Minibinder design against a methyltransferase DNA-binding domain

The target was a methylated-DNA-[protein]-cysteine S-methyltransferase DNA binding domain-containing protein, or possibly one domain of it. Its site was built from helices and neighbouring loops, with nonpolar side chains lying among charged ones.

Target sequence: MYDIEPVFYQHVVKLIRSIPEGKVATYGQIAEYAGNPRAARQVSYILHSSSEKENLPWQRVINSKGRISMKRGRGYELQKTLLEDEGIVFDEEDGIDLKRFLWQPYSGSR

Starting minibinder, 86 residues: NRALVLALRRFSKSLRIKSPQTRKALRVLRRKIREFARSSGNEAATERLVGYATGLNFIVTGGKPLRLVWENGKLKFEYSDDFFDD

Co-folded model of the target and the binder:
């Protein structure tokens, strides 16, 4: 973890582990909840450099447009398969309905 | 393509459990892709399986910029640093 603050790293890992099966979160959402709303790229880096090591449900993190950001031929197929096995539904344009599937960890605590 | 979908689902379930044998599972997956490609001749299905295996290798290696390519009857690694949409 080159220049990533250790506290931010630990918060990101904890948050990603908390995403329920059958729900998704966005890179920006995780960055914001981990204490740095500008660090979505660091979240992406942590996911791909540390998911095997930290045993993360990395498949549950998508972009803010509700789409898998991994390209076809470069992991898209794996991520989509894993999400479909969890009950995530993709529309005709490979989008995920965020009203239905976005994780809202703090909505019920207000 | 139902048999292909089932094979992908079986591999995805075996890979959800991060085990010390994850790298062995990737080697088995690559062998099965070669066997499928040769026996079926189905280029589109082969490309999907190759994309799946590329993703697994990327995650398992901590983001090494390598993709798998099916070419001339062989499955080869190739450099790629273009894994994500902008």
């Amino acid at each position: 973890m080159y220049d990533i603050e250790p506290v931010f790293y630990q918060h990101v890992v904890k948050l990603i582990r908390s995403i329920p099966e059958g729900k998704v979160a966005t890179y920006g959402q995780i960055a914001e909840y981990a204490g740095n709303p500008r660090a979505a790229r660091q979240v992406s880096y942590i996911l791909h450099s540390s998911s095997e090591k930290e045993n993360l449900p990395w498949q549950r993190v998508i972009n803010s447009k509700g789409r898998i950001s991994m390209k076809r031929g470069r992991g898209y197929e794996l991520q989509k398969t894993l999400l479909e096995d969890e009950g995530i539904v993709f529309d005709e344009e490979d989008g995920i309905d965020l009203k239905r599937f976005l994780w809202q960890p703090y909505s019920g605590s207000r | 393509n139902r048999a292909l979908v089932l094979a992908l689902r079986r591999f995805s379930k075996s890979l959800r459990i991060k085990s010390p044998q994850t790298r062995k599972a990737l080697r088995v997956l690559r062998r099965k892709i070669r066997e499928f490609a040769r026996s079926s001749g189905n280029e589109a299905a082969t490309e999907r399986l190759v994309g799946y295996a590329t993703g697994l290798n990327f995650i398992v290696t901590g983001g090494k910029p390598l993709r798998l390519v099916w070419e001339n009857g062989k499955l080869k690694f190739e450099y790629s640093d273009d894994f994500f949409d902008d």

Nothing was measured in a lab: every structure and outcome here was computed.

In the starting model, the binder's third helix set Y52 against target E77, L78 and T81, F58 against target H48 and M70, and I59 against target W58. The binder's C-terminal tail followed the target loop from S69 to R74, while R9 in its first helix formed a salt bridge with target D85. This design was the first running best. All mutations below were in the binder, and each design was made from, and compared with, the running best.

1. Carrying K18Y/D82W/F84S, the binder was predicted to be far weaker than the running best. Binder D82 had formed a salt bridge with target K71, F84 had rested on target H48, S69 and M70, and K18 had only grazed target E52 and N55. The variant could not be placed reliably on the target. Losing both a charge pair and an aromatic ring may have loosened the tail, but no single mutation could be blamed.

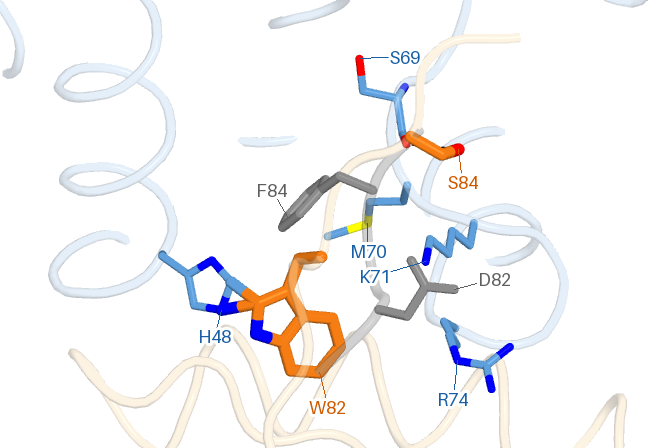
Binder F84S and D82W beside target H48, S69, M70, K71 and R74, with old side chains in gray, new ones in orange and target residues in blue. Dashes in these pictures mark polar contacts in a single prediction; only those that persist from model to model count as bonds in the text.

2. For S12A/K18R/Y52H, the computed call was far worse. Binder S12, in the first helix, had touched target L82, loop residue K18 had been peripheral, and Y52 had lain across target E77, L78 and T81. No dependable pose emerged. Histidine is smaller and more polar than tyrosine and might have covered that target helix poorly, although the other mutations could have contributed.

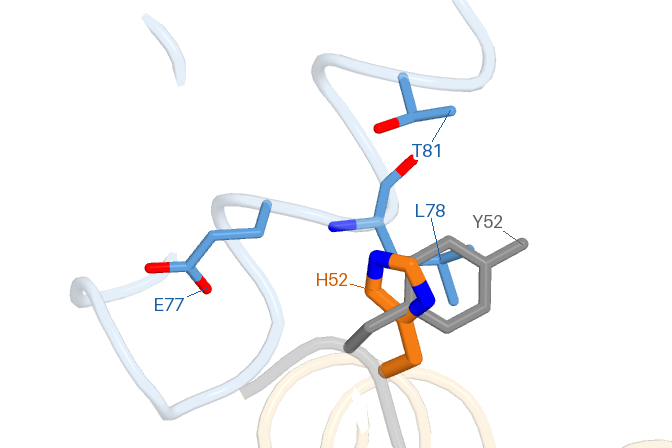
Binder Y52H beside target E77, L78 and T81.

3. In the G51H/I59F/F84N variant, the modelled interaction with the target was greatly weakened. Binder G51 had made a backbone hydrogen bond with target G75, a close approach that may have left little room for histidine. I59F enlarged the side chain facing target W58, and F84N replaced the tail's ring with a small amide. Crowding and lost packing were both plausible, but the new pose was too uncertain to distinguish them.

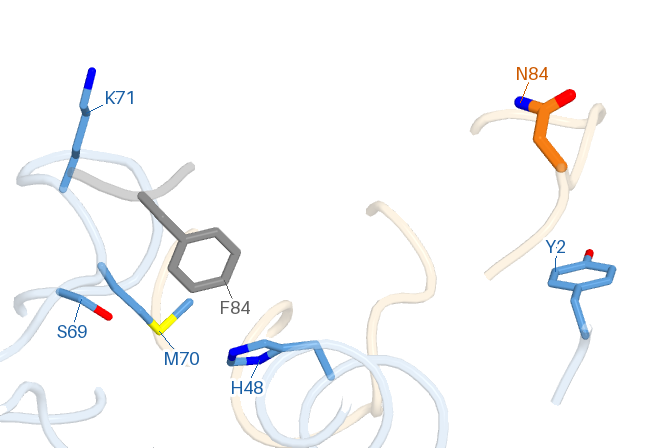
Binder F84N, laid onto the earlier design's pose, near target H48, S69, M70 and K71.

4. With the binder carrying S80D, its affinity for the target was expected to hold steady. Serine at this loop position had hydrogen-bonded to target R74, and aspartate packed against the same arginine and formed a salt bridge. Binder L56 and R67 also gained packing on target L78 and R74, respectively. The cost of stripping water from the charges may have offset the new attraction. The mutation was not kept.

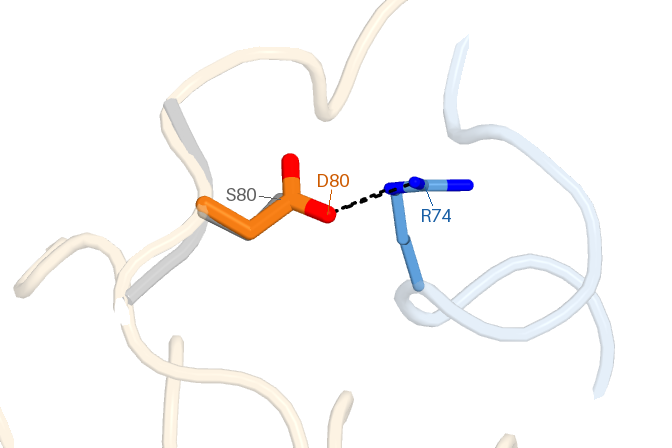
Binder S80D beside target R74.

5. Following L56G, predicted binding to the target was sharply reduced. Binder L56, in the third helix, had only brushed target L78, and the glycine variant had no well-defined placement. So light a contact hardly explained so large a loss. Glycine favors helices poorly and removes nonpolar bulk, so the damage may have been to the binder's own fold.

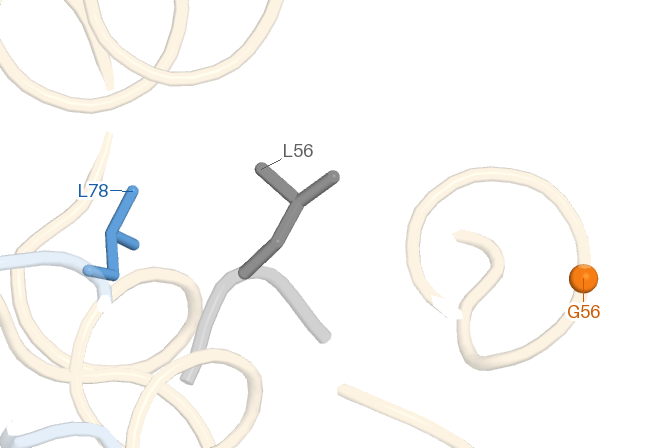
Binder L56G, laid onto the earlier design's pose, near target L78.

6. Modeling suggested that, upon Y52K, the binder lost much of its affinity for the target. The tyrosine had covered target E77, L78 and T81, whereas lysine yielded no trustworthy pose. A positive charge might seem a good partner for target E77, but this single mutation implied that the surface was better served by a broad, rigid ring.

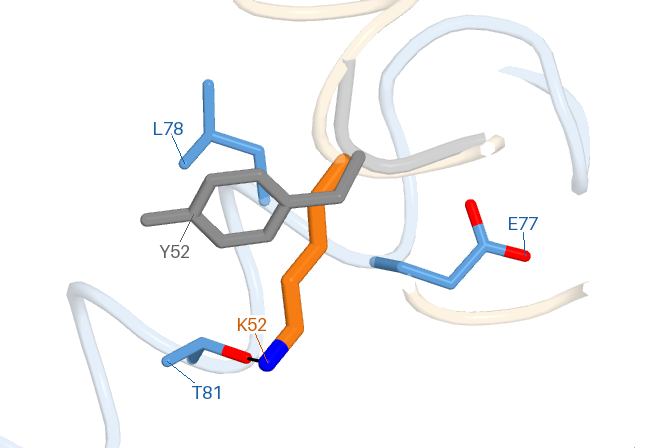
Binder Y52K beside target E77, L78 and T81.

7. Carrying Q21N, the binder was predicted to be stronger than the running best. The mutation shortened an amide side chain in the second helix by one methylene group. Neither residue made a persistent contact with the target, so the contacts did not explain the gain. Q21N was carried forward in the new running best.

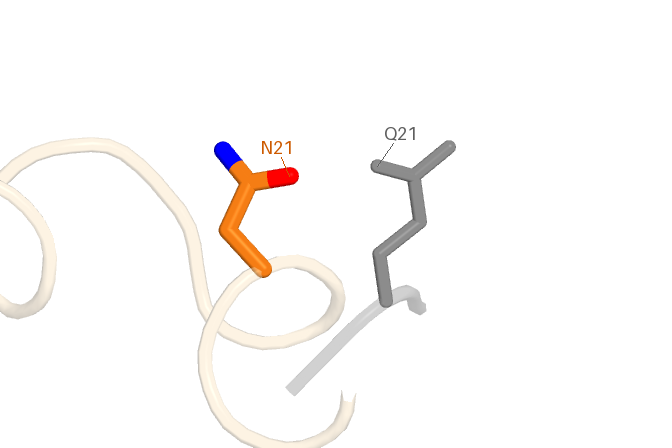
Binder Q21N, with no target residue close enough to be drawn.

8. For G55E/I59V/D86A, the computed call was better. In the third helix, where glycine had made only glancing contact, E55 reached target W58, M70, G75 and L78 and hydrogen-bonded to the backbone of target Q79. Binder V59 still met target W58, while A86 gave up the terminal salt bridge with target R41. The binder shifted, bringing its K18 and S19 onto target E52 and breaking the links from its R9 to target D85 and its G51 to target G75. Credit could not be divided, and all three mutations entered the running best.

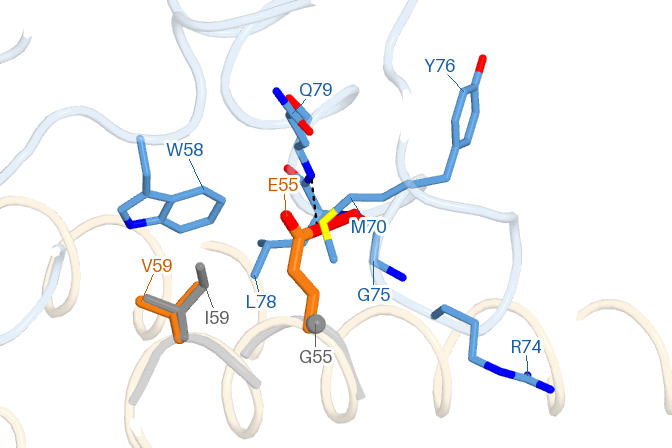
Binder G55E and I59V among target W58, M70, G75, L78 and Q79.

9. In the S19A/R67L/F84D variant, the predicted interaction was much weaker. Binder S19 had hydrogen-bonded to target E52 and N55, and strand residue R67 had lain against target R74 despite their like charges. No reliable pose remained. Alanine removed a hydroxyl, and aspartate put a charge where binder F84 had met target M70. Either could have outweighed any relief of repulsion by leucine.

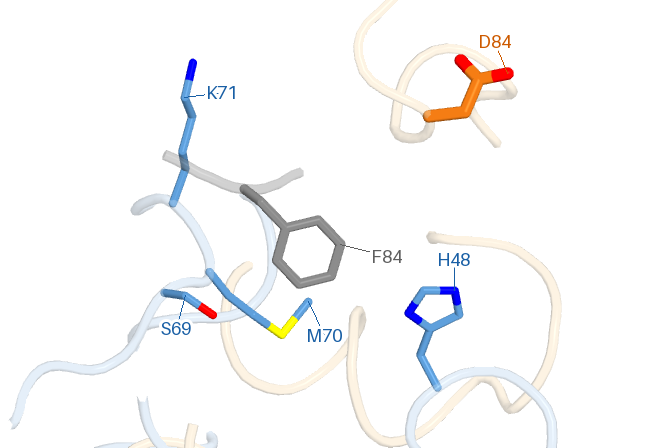
Binder F84D, laid onto the earlier design's pose, near target H48, S69, M70 and K71.

10. With the binder carrying L56I/G62N, its affinity was expected to fall steeply. Binder L56 had skimmed target L78, and loop residue G62 had skimmed target H48 and S49. These faint contacts explained little, and the variant's placement was unresolved. A beta-branched residue in the helix, or the loss of a flexible glycine just after it, may have distorted the binder.

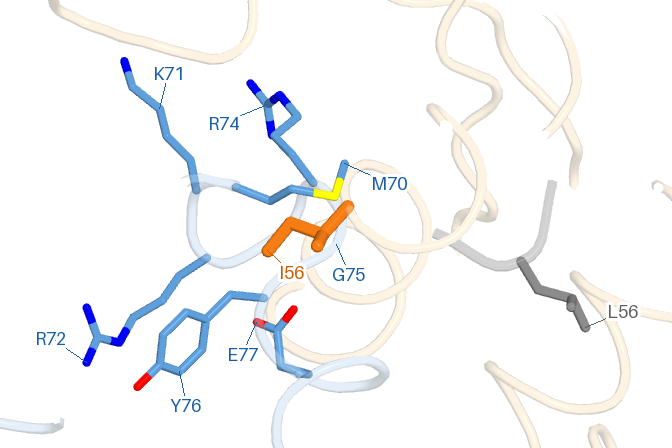
Binder L56I, laid onto the earlier design's pose, with target M70, K71, R74, G75 and E77.

11. Following Y52N, computed binding was greatly reduced. In the running best, binder Y52 both packed along target E77, L78 and T81 and hydrogen-bonded to that threonine. The asparagine variant gave no credible pose. Asparagine can form hydrogen bonds too, but it probably lacked the reach and nonpolar surface needed here.

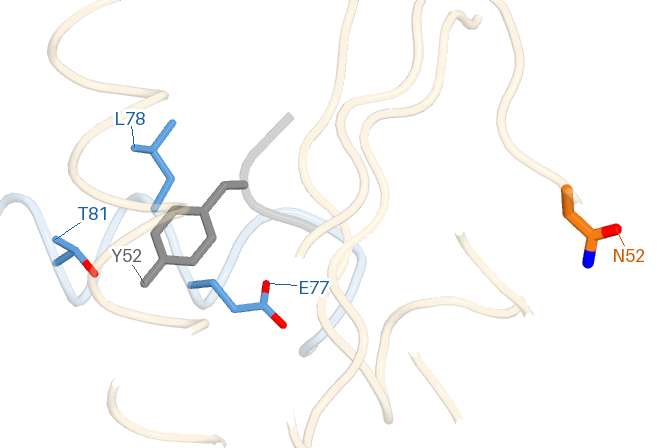
Binder Y52N, laid onto the earlier design's pose, near target E77, L78 and T81.

12. Modeling suggested that, upon E55G/S80D/F84I, the binder lost a great deal of affinity. The mutations removed the glutamate lying against target W58 and M70, added a charge beside target R74, and replaced the ring on target H48, S69 and M70. The new contacts could not be established. S80D alone had been neutral earlier, which cast suspicion on the other two mutations without separating them.

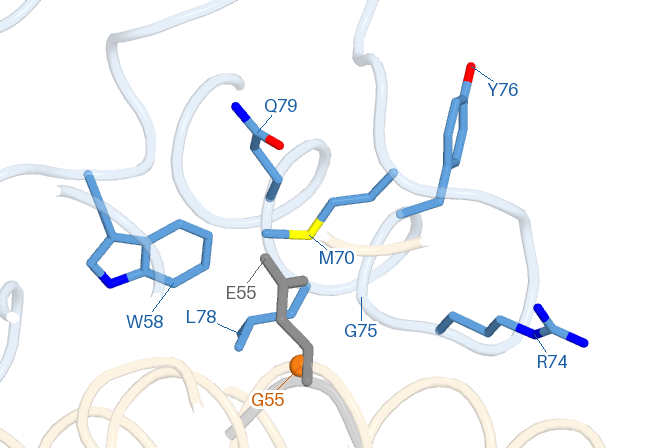
Binder E55G among target W58, M70, G75, L78 and Q79.

13. Carrying K18R/E55G/V59I, the binder was predicted to be weaker than the running best. Binder R18 leaned on target N55 in place of the backbone hydrogen bond to target E52, G55 kept only faint contacts, and I59 touched target H48 as well as W58. The pose moved, and binder S19 lost its hold on target E52 and its packing on N55. That loosening of the loop may have caused the decline, and the design was set aside.

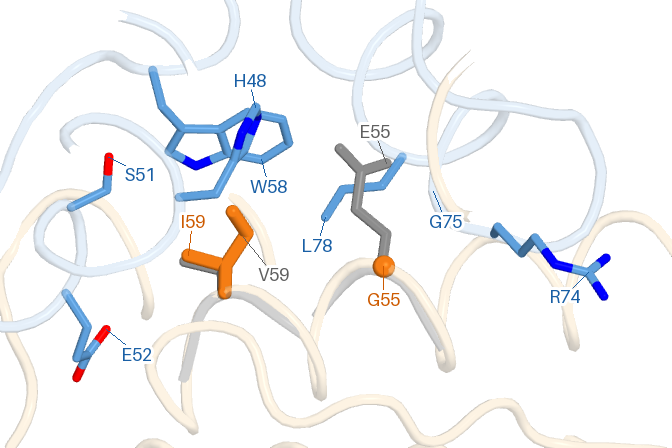
Binder E55G and V59I among target H48, E52, W58, G75 and L78.

14. For K18R/E55G, the computed call was far better. Binder R18 retained the backbone hydrogen bond to target E52, while G55 gave up the glutamate's packing and its bond to target Q79. The contacts alone did not explain the gain. Removing a carboxylate from largely nonpolar surroundings may have helped, but neither mutation was tested alone. Design 13 differed from this one only at binder position 59, so valine was favored there in this background, perhaps because the larger isoleucine displaced the binder. K18R/E55G joined the running best.

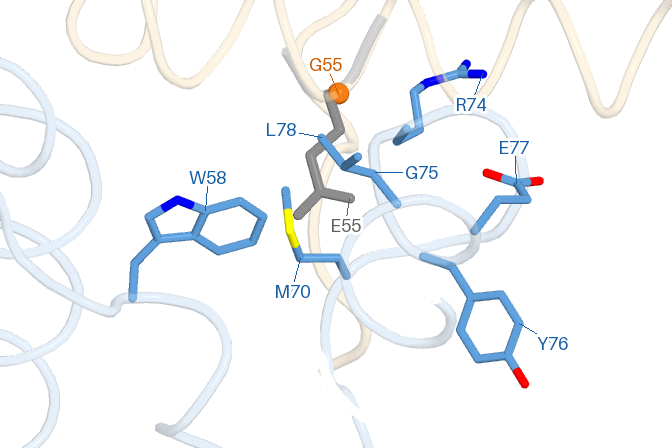
Binder E55G among target W58, M70, R74, G75 and L78.

15. In the I17L/Y52S/R67K variant, the modelled interaction was severely weakened. Two mutations were conservative, at a loop residue that had grazed target E52 and a strand residue beside target R74. Serine, however, kept a hydroxyl while discarding the ring that had spanned target E77, L78 and T81. No convincing pose was found, but the earlier single mutations of binder Y52 made Y52S the likeliest cause.

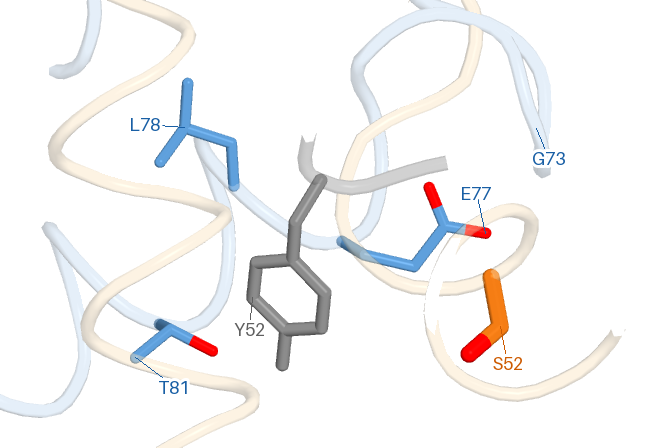
Binder Y52S, laid onto the earlier design's pose, near target G73, E77, L78 and T81.

16. With the binder carrying R67Y, its affinity was expected to stay about level. Tyrosine preserved the packing against target R74 and removed the neighbouring positive charge. Meanwhile, binder D82 switched its salt bridge from target R74 to K71. The repulsion may have been mild to begin with, or its relief balanced by that exchange. The running best kept R67.

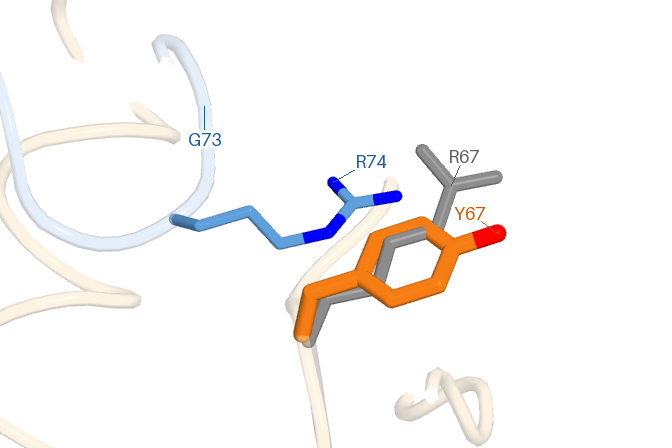
Binder R67Y beside target G73 and R74.

17. Following S19Y/N21S, predicted binding was heavily reduced. Binder S19 had been hydrogen-bonded to target E52 and N55. Binder N21, which had no steady partner when introduced, by now bonded to target N55, Q59 and the backbone of target L56. Neither replacement held a lasting contact, the pose shifted, and binder R18 and P20 lost contacts too. This patch apparently needed small polar groups of particular reach, although the two effects were not separated.

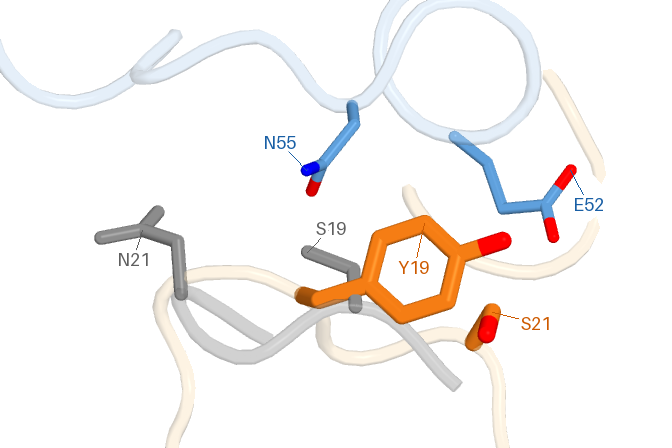
Binder N21S and S19Y, with the old binder laid onto the new pose, near target E52 and N55.

18. Modeling suggested that, upon L56A/D82P/F83I, the binder lost affinity for the target. In the tail, D82 had paired with target R74, while F83 had packed on that arginine and made a backbone hydrogen bond with target K71. Their replacements met target H48 instead, proline only faintly. Binder A56 brushed target L78 as leucine had. A rerouted tail was a plausible cause, though the smaller helix residue may also have mattered. These mutations were not kept.

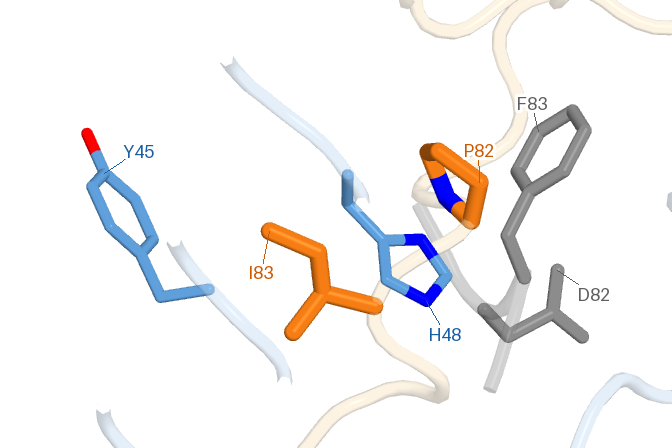
Binder F83I and D82P, with the old binder laid onto the new pose, near target Y45 and H48.

The best design overall was design 14, predicted to bind far better than the start. It carried K18R/Q21N/I59V/D86A, with position 55 having returned to glycine.

Final sequence: NRALVLALRRFSKSLRIRSPNTRKALRVLRRKIREFARSSGNEAATERLVGYATGLNFVVTGGKPLRLVWENGKLKFEYSDDFFDA

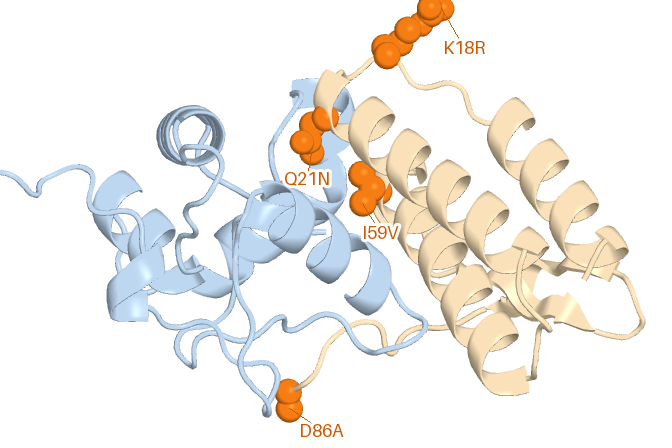
The whole final complex, with the target in pale blue, the binder in pale orange and side chains that differ from the start as orange spheres.

The predictions most clearly favored tyrosine at binder position 52, lying across target E77, L78 and T81. Further along that helix, the best model had glycine at 55, F58 against target H48 and M70, and a compact valine at 59 against target W58. Small polar residues, binder S19 and N21, supplied hydrogen bonds around target E52, N55 and Q59. The binder's second helix also set A25 and V28 against target L78 and L82, and paired K24 and R31 with target E86 and D85, although these positions were never varied.

In the binder's tail, the favored arrangement had aromatic F83 and F84, an acidic D82 near target K71 or R74, and backbone hydrogen bonds to target S69 and K71. Every design that replaced binder F84 fared far worse, though each also carried other mutations. Binder positions 67 and 80 tolerated tyrosine and aspartate, respectively. The predictions argued against smaller polar or charged replacements for binder Y52, glycine at 56 and, in the final background, isoleucine at 59. On the evidence of combined mutations, they also argued against disturbing the binder's S19 and N21 pair or stripping the rings from its tail.